User: What is the target, and where does the binder sit?

Model: The target is a glyoxalase. The site is a stretch of beta sheet and neighbouring loops, mixing hydrophobic and charged side chains.

User: Here is the target: MPDHRVTAILPCHDLDRSQAFYERIGLVLDSDYGDYRILSDGRGWHLHLRAQDMSKLQAPHNPFGLYLYVEDVDAVADRVREAIIEPGAPHLKPWGTYEFAVSDPDGVLVRVGRVAQ
And the starting 90-residue minibinder: GVLIDQHSPNPDIDYYDVFKEDPNNPGRLAYIMAIARKGDTYTLYANGEEVEITEDEYQELLDAAKEAAETGSQAAIDALEALVDRYANR

Co-folded model of the target and the binder:
């Protein structure tokens, strides 16, 4: 049965830095086309990385944001603890998600979370 | 400038996260604060702390964040961070 999907195509200043960042979150390299790479987590999340001049898209002007829903937020946070930008995270938000935020190397705001039980 | 991220799917809760470019890691974001309104309760999240603030203080912080986002000036960012320090440390 075919699945419908959406994925982001992120512009990146340095594909090696961006790939290494998303690998720490839990994605792995699927395909490398030189100036374009595809990562996946094997469970439905796909991310495309495209090399690009980022001079007009650096933080805080990068309009991309990502939300990664994961089963074990604490486990992912432990892998990327040094990159978490919210003090004291992960924590429960007032609307009922348990989440943390990190910045990718190009100022994409990346949140990792789950709906709290 | 700053990035203001309005991050609540619940229409009864306003929640704004505010970030700047990290001066120690160009290209990445660094956290300044978050502010929230839930009913008549207003909260500032800064420096790892949660502080109850007044409605007027909430609006002052939000206005300062919007000014920093609109102008992009370091002076506006510094003014915002000074307000955060004042309200988080009283």
């Amino acid at each position: 049965m075919p699945d419908h999907r959406v994925t982001a195509i992120l512009p990146c200043h340095d594909l090696d830095r961006s790939q290494a960042f998303y690998e720490r979150i839990g994605l792995v390299l699927d395909s490398d086309y030189g100036d374009y790479r595809i990562l996946s987590d094997g469970r439905g999340w796909h991310l495309h990385l495209r090399a690009q001049d980022m001079s007009k898209l650096q933080a805080p002007h990068n309009p991309f944001g990502l939300y990664l829903y994961v089963e074990d937020v604490d486990a992912v946070a432990d892998r990327v603890r040094e990159a978490i930008i919210e003090p004291g995270a992960p924590h429960l938000k007032p609307w009922g998600t348990y989440e943390f935020a990190v910045s990718d190397p190009d100022g994409v705001l990346v949140r990792v979370g789950r709906v709290a039980q | 400038g700053v990035l203001i991220d309005q991050h609540s799917p619940n229409p009864d809760i306003d929640y704004y996260d505010v970030f700047k470019e990290d001066p120690n890691n160009p290209g990445r974001l660094a956290y300044i604060m978050a502010i929230a309104r839930k009913g008549d309760t207003y909260t500032l999240y800064a420096n790892g702390e949660e502080v109850e603030i007044t409605e007027d203080e909430y609006q002052e912080l939000l206005d300062a964040a919007k000014e920093a986002a609109e102008t992009g000036s370091q002076a506006a960012i510094d003014a915002l961070e000074a307000l955060v320090d004042r309200y988080a440390n009283r």

Model: All structures and binding effects here are computed, not measured.

User: Binder Phe19 rests against target Ile85 and Leu109. Would F19Y tighten or loosen the grip?

Model: Loosen it, by prediction. Tyrosine keeps both contacts and adds a hydrogen bond to target Arg111, so contacts alone don't explain the loss. Perhaps partly burying the hydroxyl is costly.

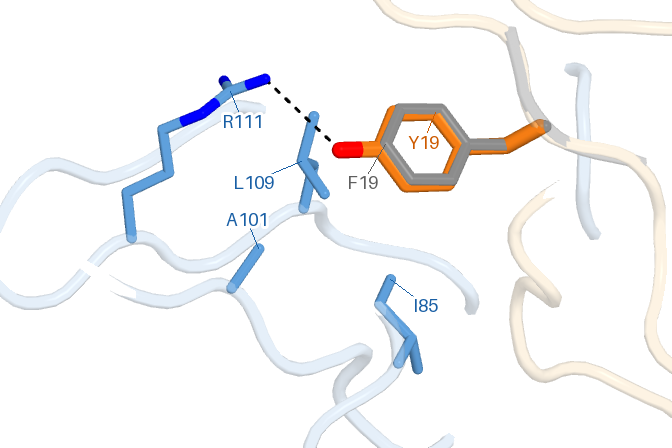
F19Y near target Ile85, Leu109 and Arg111, with the old side chain gray, the new one orange and target residues blue. Here and below, any dashes link polar atoms that lie close in one sampled model; the discussion ignores those that don't recur across predictions.

User: Binder Glu21 touches target Ala59, while Leu29 nestles among target Ala59, Pro60, Ser103, Gly107 and Leu109. Does E21Q/L29K impair binding?

Model: No, predicted binding is left intact, though the running best stays. Gln21 still touches Ala59. Lys29 loses some packing but hydrogen-bonds to the backbone of target Pro60, Asn62 and Gly107, which may compensate.

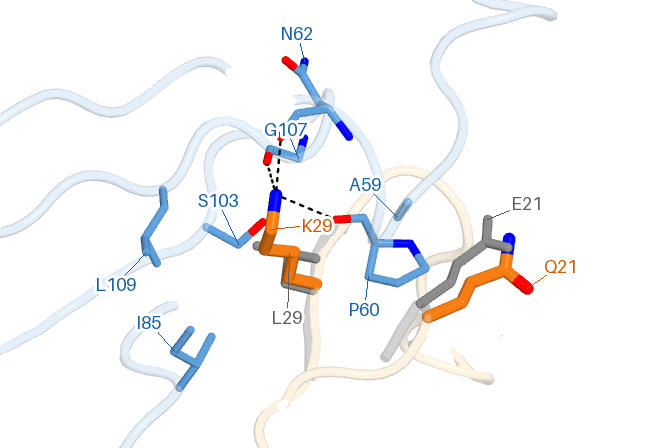
E21Q/L29K near target Ala59, Pro60, Asn62 and Gly107.

User: Binder Tyr15 hydrogen-bonds to target Lys93 and lies against Pro94 and Trp95. Binder Arg28 touches target Pro105, near Arg17. Is Y15V/R28P worse than the running best?

Model: Yes, it is predicted to be far worse, with no reliable bound structure. Proline may distort the binder's contact loop, but the two mutations cannot be separated.

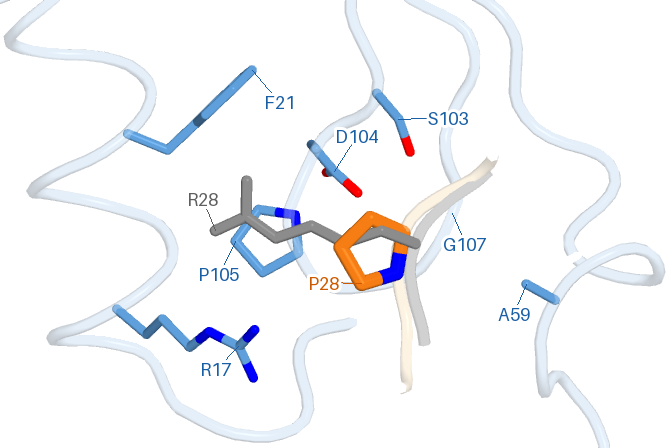
R28P near target Arg17, Ser103 and Pro105.

User: Imagine changing only L29F, where the leucine sits between target Pro60 and Leu109. How would affinity compare?

Model: Predicted affinity is far lower, and no convincing pose emerges. This niche probably accepts leucine or flexible lysine but not a rigid ring.

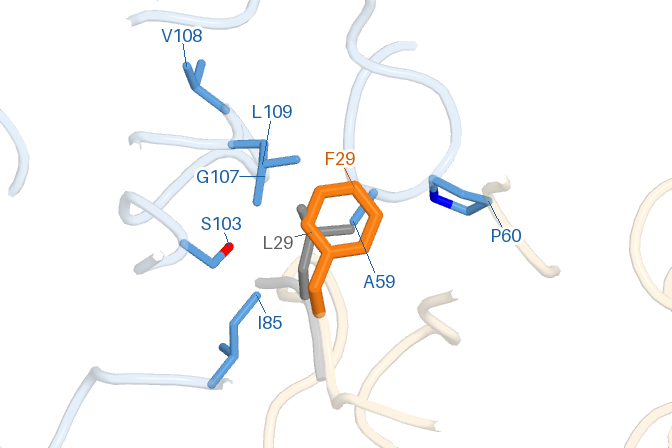
L29F among target Ala59, Pro60, Ser103 and Leu109.

User: Binder Tyr15 meets target Lys93, Pro94 and Trp95, and binder Asp17 forms a salt bridge with target Arg111. Would Y15N/D17P outcompete the running best?

Model: No, it is expected to lose. Asn15 retains only Trp95, and Pro17 merely grazes Arg111. The salt bridge is gone, and proline may also disturb the strand.

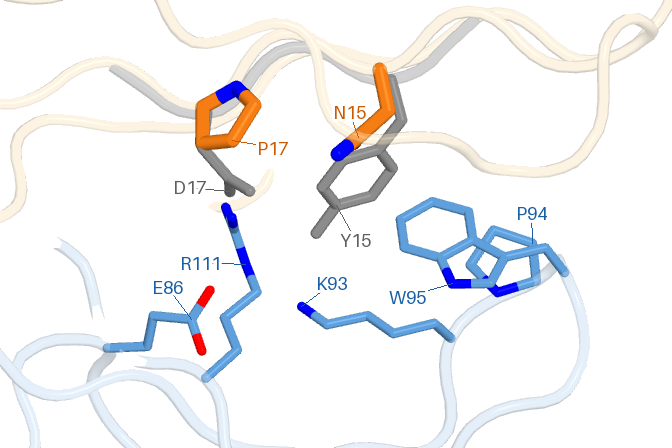
Y15N/D17P near target Lys93, Trp95 and Arg111.

User: Can Y15N alone, at that same tyrosine, be regarded as beneficial?

Model: No, it is predicted to be inconsequential. Asn15 touches Trp95, while binder Tyr45 picks up target Pro87 and His91. This points to D17P as the cause of the previous loss.

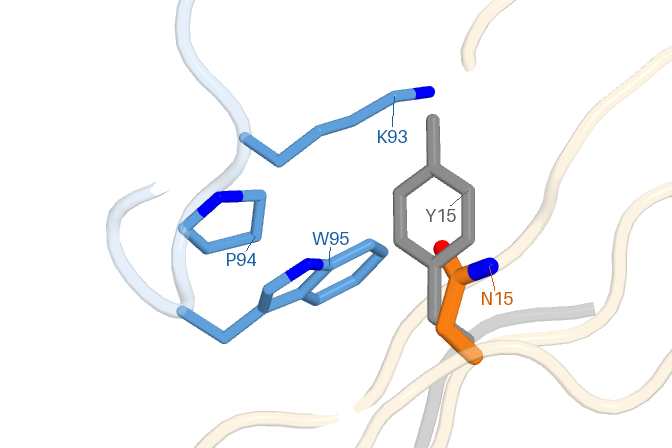
Y15N beside target Lys93, Pro94 and Trp95.

User: Binder Gly1 brushes target Pro60. Binder His7 contacts target Tyr67 and Trp95 and hydrogen-bonds to Glu99 and Arg111. Would G1L/H7M tighten or loosen the grip?

Model: Loosen it greatly, the prediction says, leaving no dependable pose. Methionine probably cannot satisfy those charged partners, though G1L may contribute.

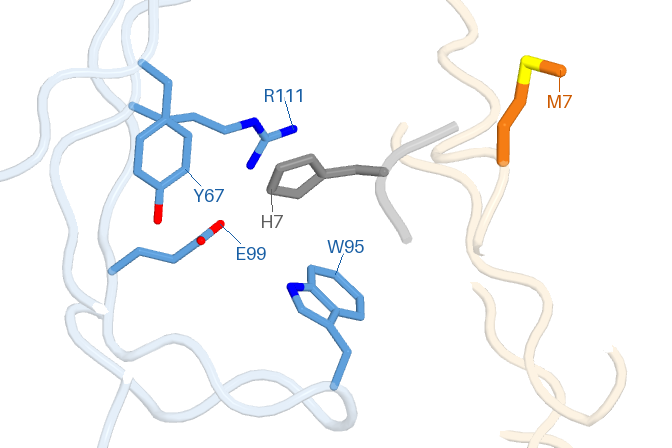
H7M overlaid on the earlier design's pose, near target Tyr67, Trp95, Glu99 and Arg111.

User: Does H7E/N47G impair binding? It replaces that histidine and binder Asn47, which has no stable target contact.

Model: No, it improves predicted binding and becomes the running best. Glu7 forms salt bridges with target Lys93 and Arg111 and still touches Trp95, while Gly47 only skims target Pro87. The bridges plausibly outweigh repulsion from target Glu86 and Glu99, although neither mutation is isolated.

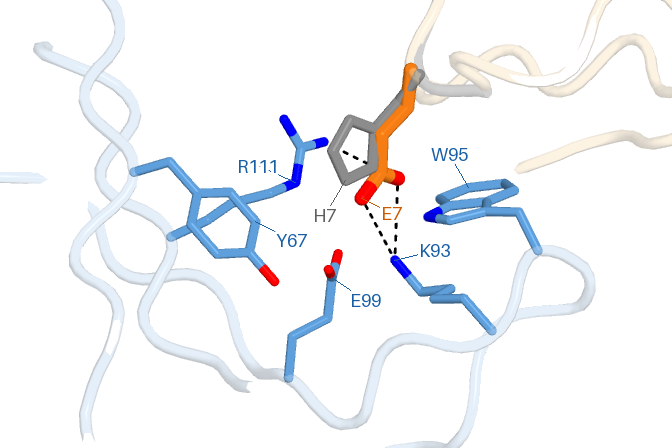
H7E near target Lys93, Trp95, Glu99 and Arg111.

User: Binder Glu7 holds those bridges, while Tyr45 and Gly47 graze target Pro94 and Pro87 respectively. Is E7H/Y45T/G47N worse than the running best?

Model: Yes, it is computed to be worse. His7 touches Trp95 and Arg111 without salt bridges, Thr45 loses contact, and Asn47 still skims Pro87. That fits a preference for acid at position 7, without proving it.

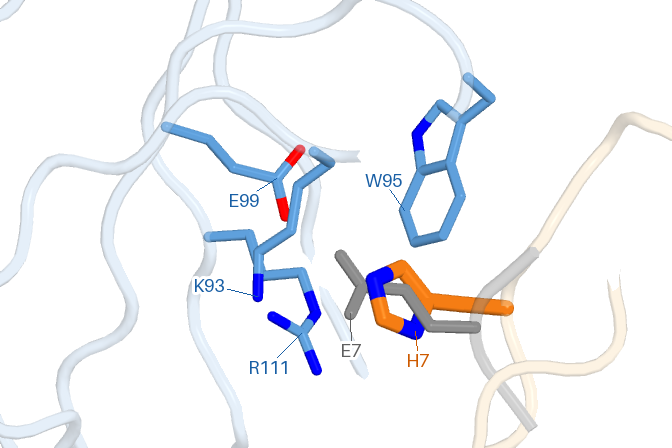
E7H near target Lys93, Trp95 and Arg111.

User: Imagine only F19A, replacing the ring against target Ile85 and Leu109. How would affinity compare?

Model: Predicted affinity is lower. Ala19 loses both contacts and just brushes target Pro60. With tyrosine also unfavorable, this spot seems to want nonpolar bulk.

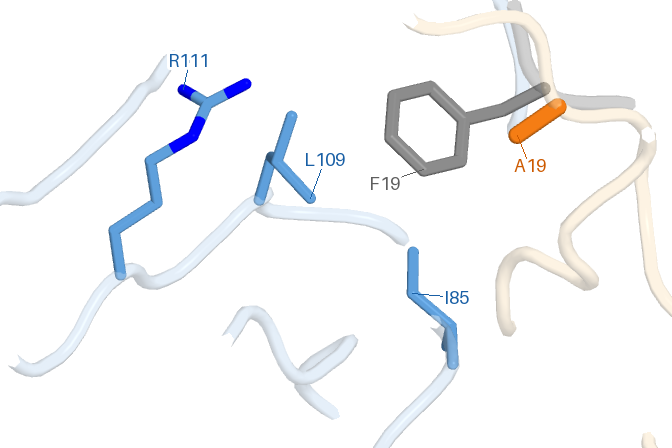
F19A near target Ile85, Leu109 and Arg111.

User: Binder Arg28 touches target Pro105, close to the positive target Arg17. Would R28M outcompete the running best?

Model: Yes, it is predicted to, and it becomes the running best. Met28 lies along target Ser103, Asp104 and Pro105, and binder Gly27 gains a backbone hydrogen bond with target Ala59. Relieving repulsion while keeping a flexible side chain probably lets the loop settle.

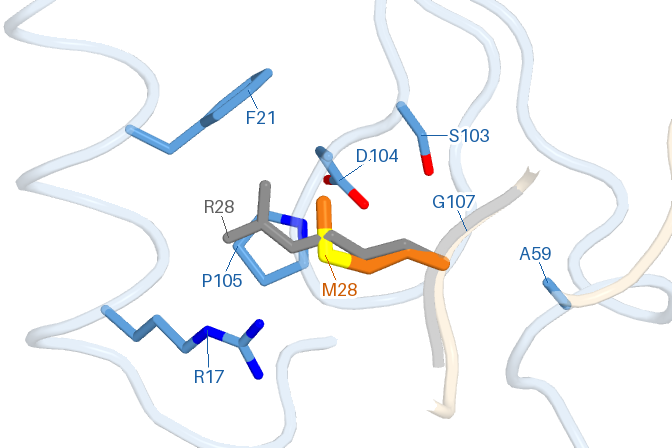
R28M near target Arg17, Ser103, Asp104 and Pro105.

User: Binder Asp17 pairs with target Arg111 near Glu86, and binder Lys66 has no lasting target contact. Can D17E/K66E be regarded as beneficial?

Model: No, it is inconsequential in the prediction and is not kept. Glu17 bridges both Lys93 and Arg111 but also presses against negative Glu86, perhaps cancelling the gain. Glu66 stays clear of the target.

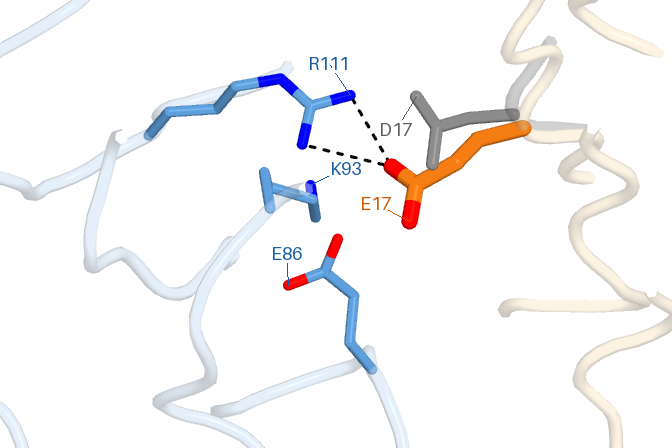
D17E near target Glu86, Lys93 and Arg111.

User: Binder Thr41, on a strand, has no regular target contact. Would T41K tighten or loosen the grip?

Model: Neither, according to the prediction. Lys41 also finds no partner, which likely explains why.

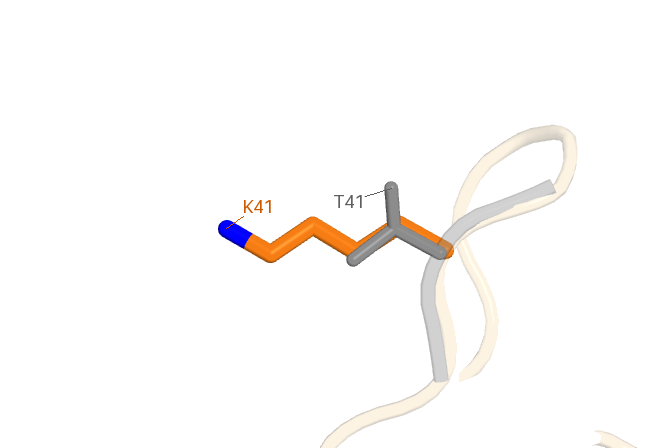
T41K, with no target residue close enough to draw.

User: Binder Asp17 pairs with target Arg111, Gly48 skims target Pro87, and Ala75 is off the interface. Does D17E/G48D/A75E impair binding?

Model: No, modelled binding is about unchanged, and the running best stands. Glu17 repeats its mix of attraction and repulsion, while Asp48 and Glu75 add no contacts. Binder Tyr31 slips off target Ile85.

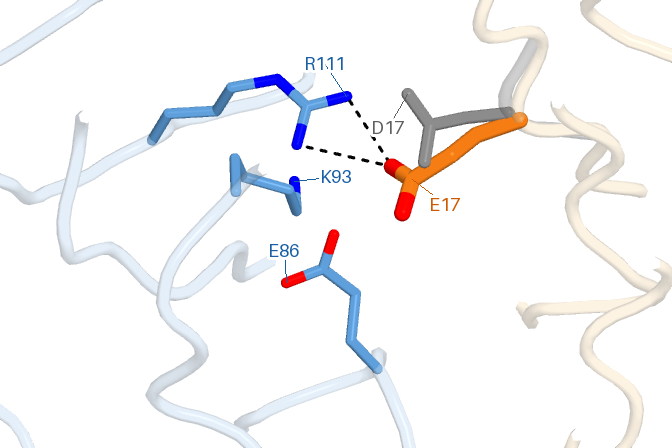
D17E beside target Glu86, Lys93 and Arg111.

User: Binder Asp17 still pairs with target Arg111, Ala36 has no firm contact, and Lys38 grazes target Pro94. Is D17E/A36Q/K38I worse than the running best?

Model: No, it is predicted to be better and becomes the running best. Glu17 again bridges Lys93 and Arg111. Ile38 settles against Pro94, which Gln36 brushes and binder Tyr15 leaves. Since earlier D17E candidates were neutral, hydrophobic packing by Ile38 is a plausible, unproven source of the gain.

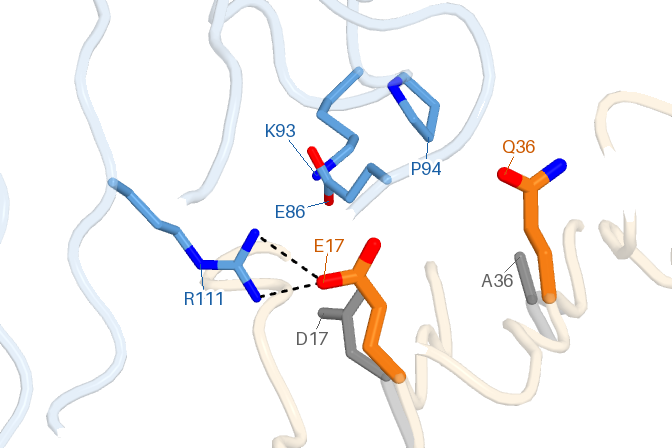
D17E and A36Q near target Glu86, Lys93, Pro94 and Arg111.

User: Binder Glu7 bridges target Lys93 and Arg111, Glu21 touches target Ala59, and Gly27 makes backbone hydrogen bonds with target Ala59 and Gly107. Imagine E7A/E21D/G27Q. How would affinity compare?

Model: Predicted affinity is far lower. Ala7 keeps only Trp95, and Asp21 still touches Ala59. Gln27 reaches target His13 but loses the Ala59 bond. The missing bridges and backbone bond could both contribute.

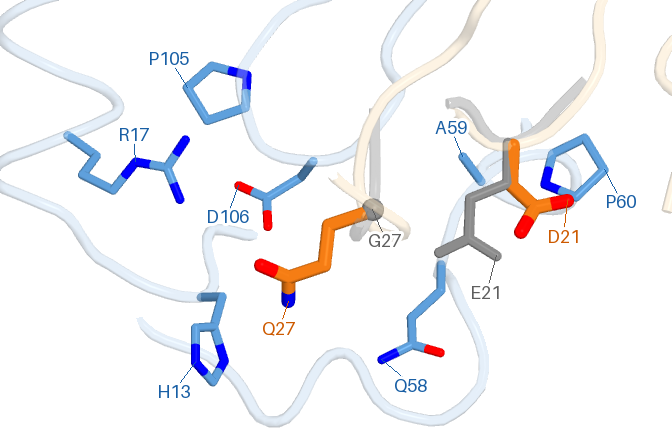
G27Q and E21D near target His13, Ala59 and Pro60.

User: Which design is best overall?

Model: The one carrying H7E/D17E/R28M/A36Q/K38I/N47G, predicted to bind far better than the start, with a confidently modelled interface.
Its sequence: GVLIDQESPNPDIDYYEVFKEDPNNPGMLAYIMAIQRIGDTYTLYAGGEEVEITEDEYQELLDAAKEAAETGSQAAIDALEALVDRYANR

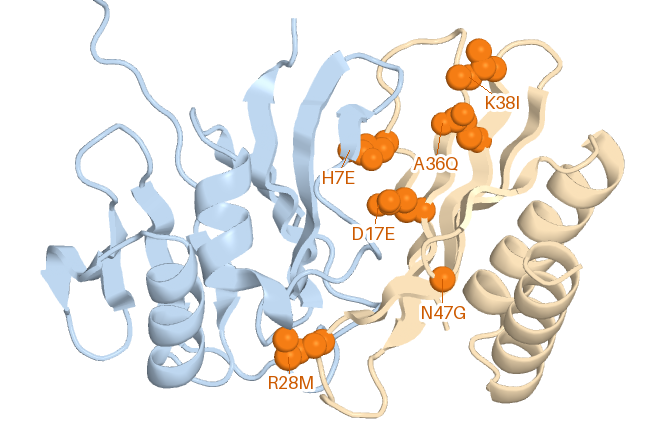
The final complex, with the target pale blue, the binder pale orange and side chains that differ from the start as orange spheres.

User: What does this target want from a binder?

Model: The predictions favor acids at binder positions 7 and 17, facing target Lys93 and Arg111, alongside binder Asp5, which also pairs with Arg111. They favor phenylalanine at 19 against target Ile85 and Leu109, and leucine at 29, with lysine apparently tolerated. At 28, neutral, flexible methionine suits the surface around target Pro105. The best design also keeps Gly27 for backbone bonding, covers target Pro94 with Ile38, and surrounds target Trp95 with binder residues 7 to 9, 13 and 15, where asparagine can replace tyrosine.

The predictions argue against a ring at 29, tyrosine or alanine at 19, proline at 17, and a positive charge at 28. Proline at 28, nonpolar residues at 7 and glutamine at 27 are also suspect, though each appears only alongside other mutations.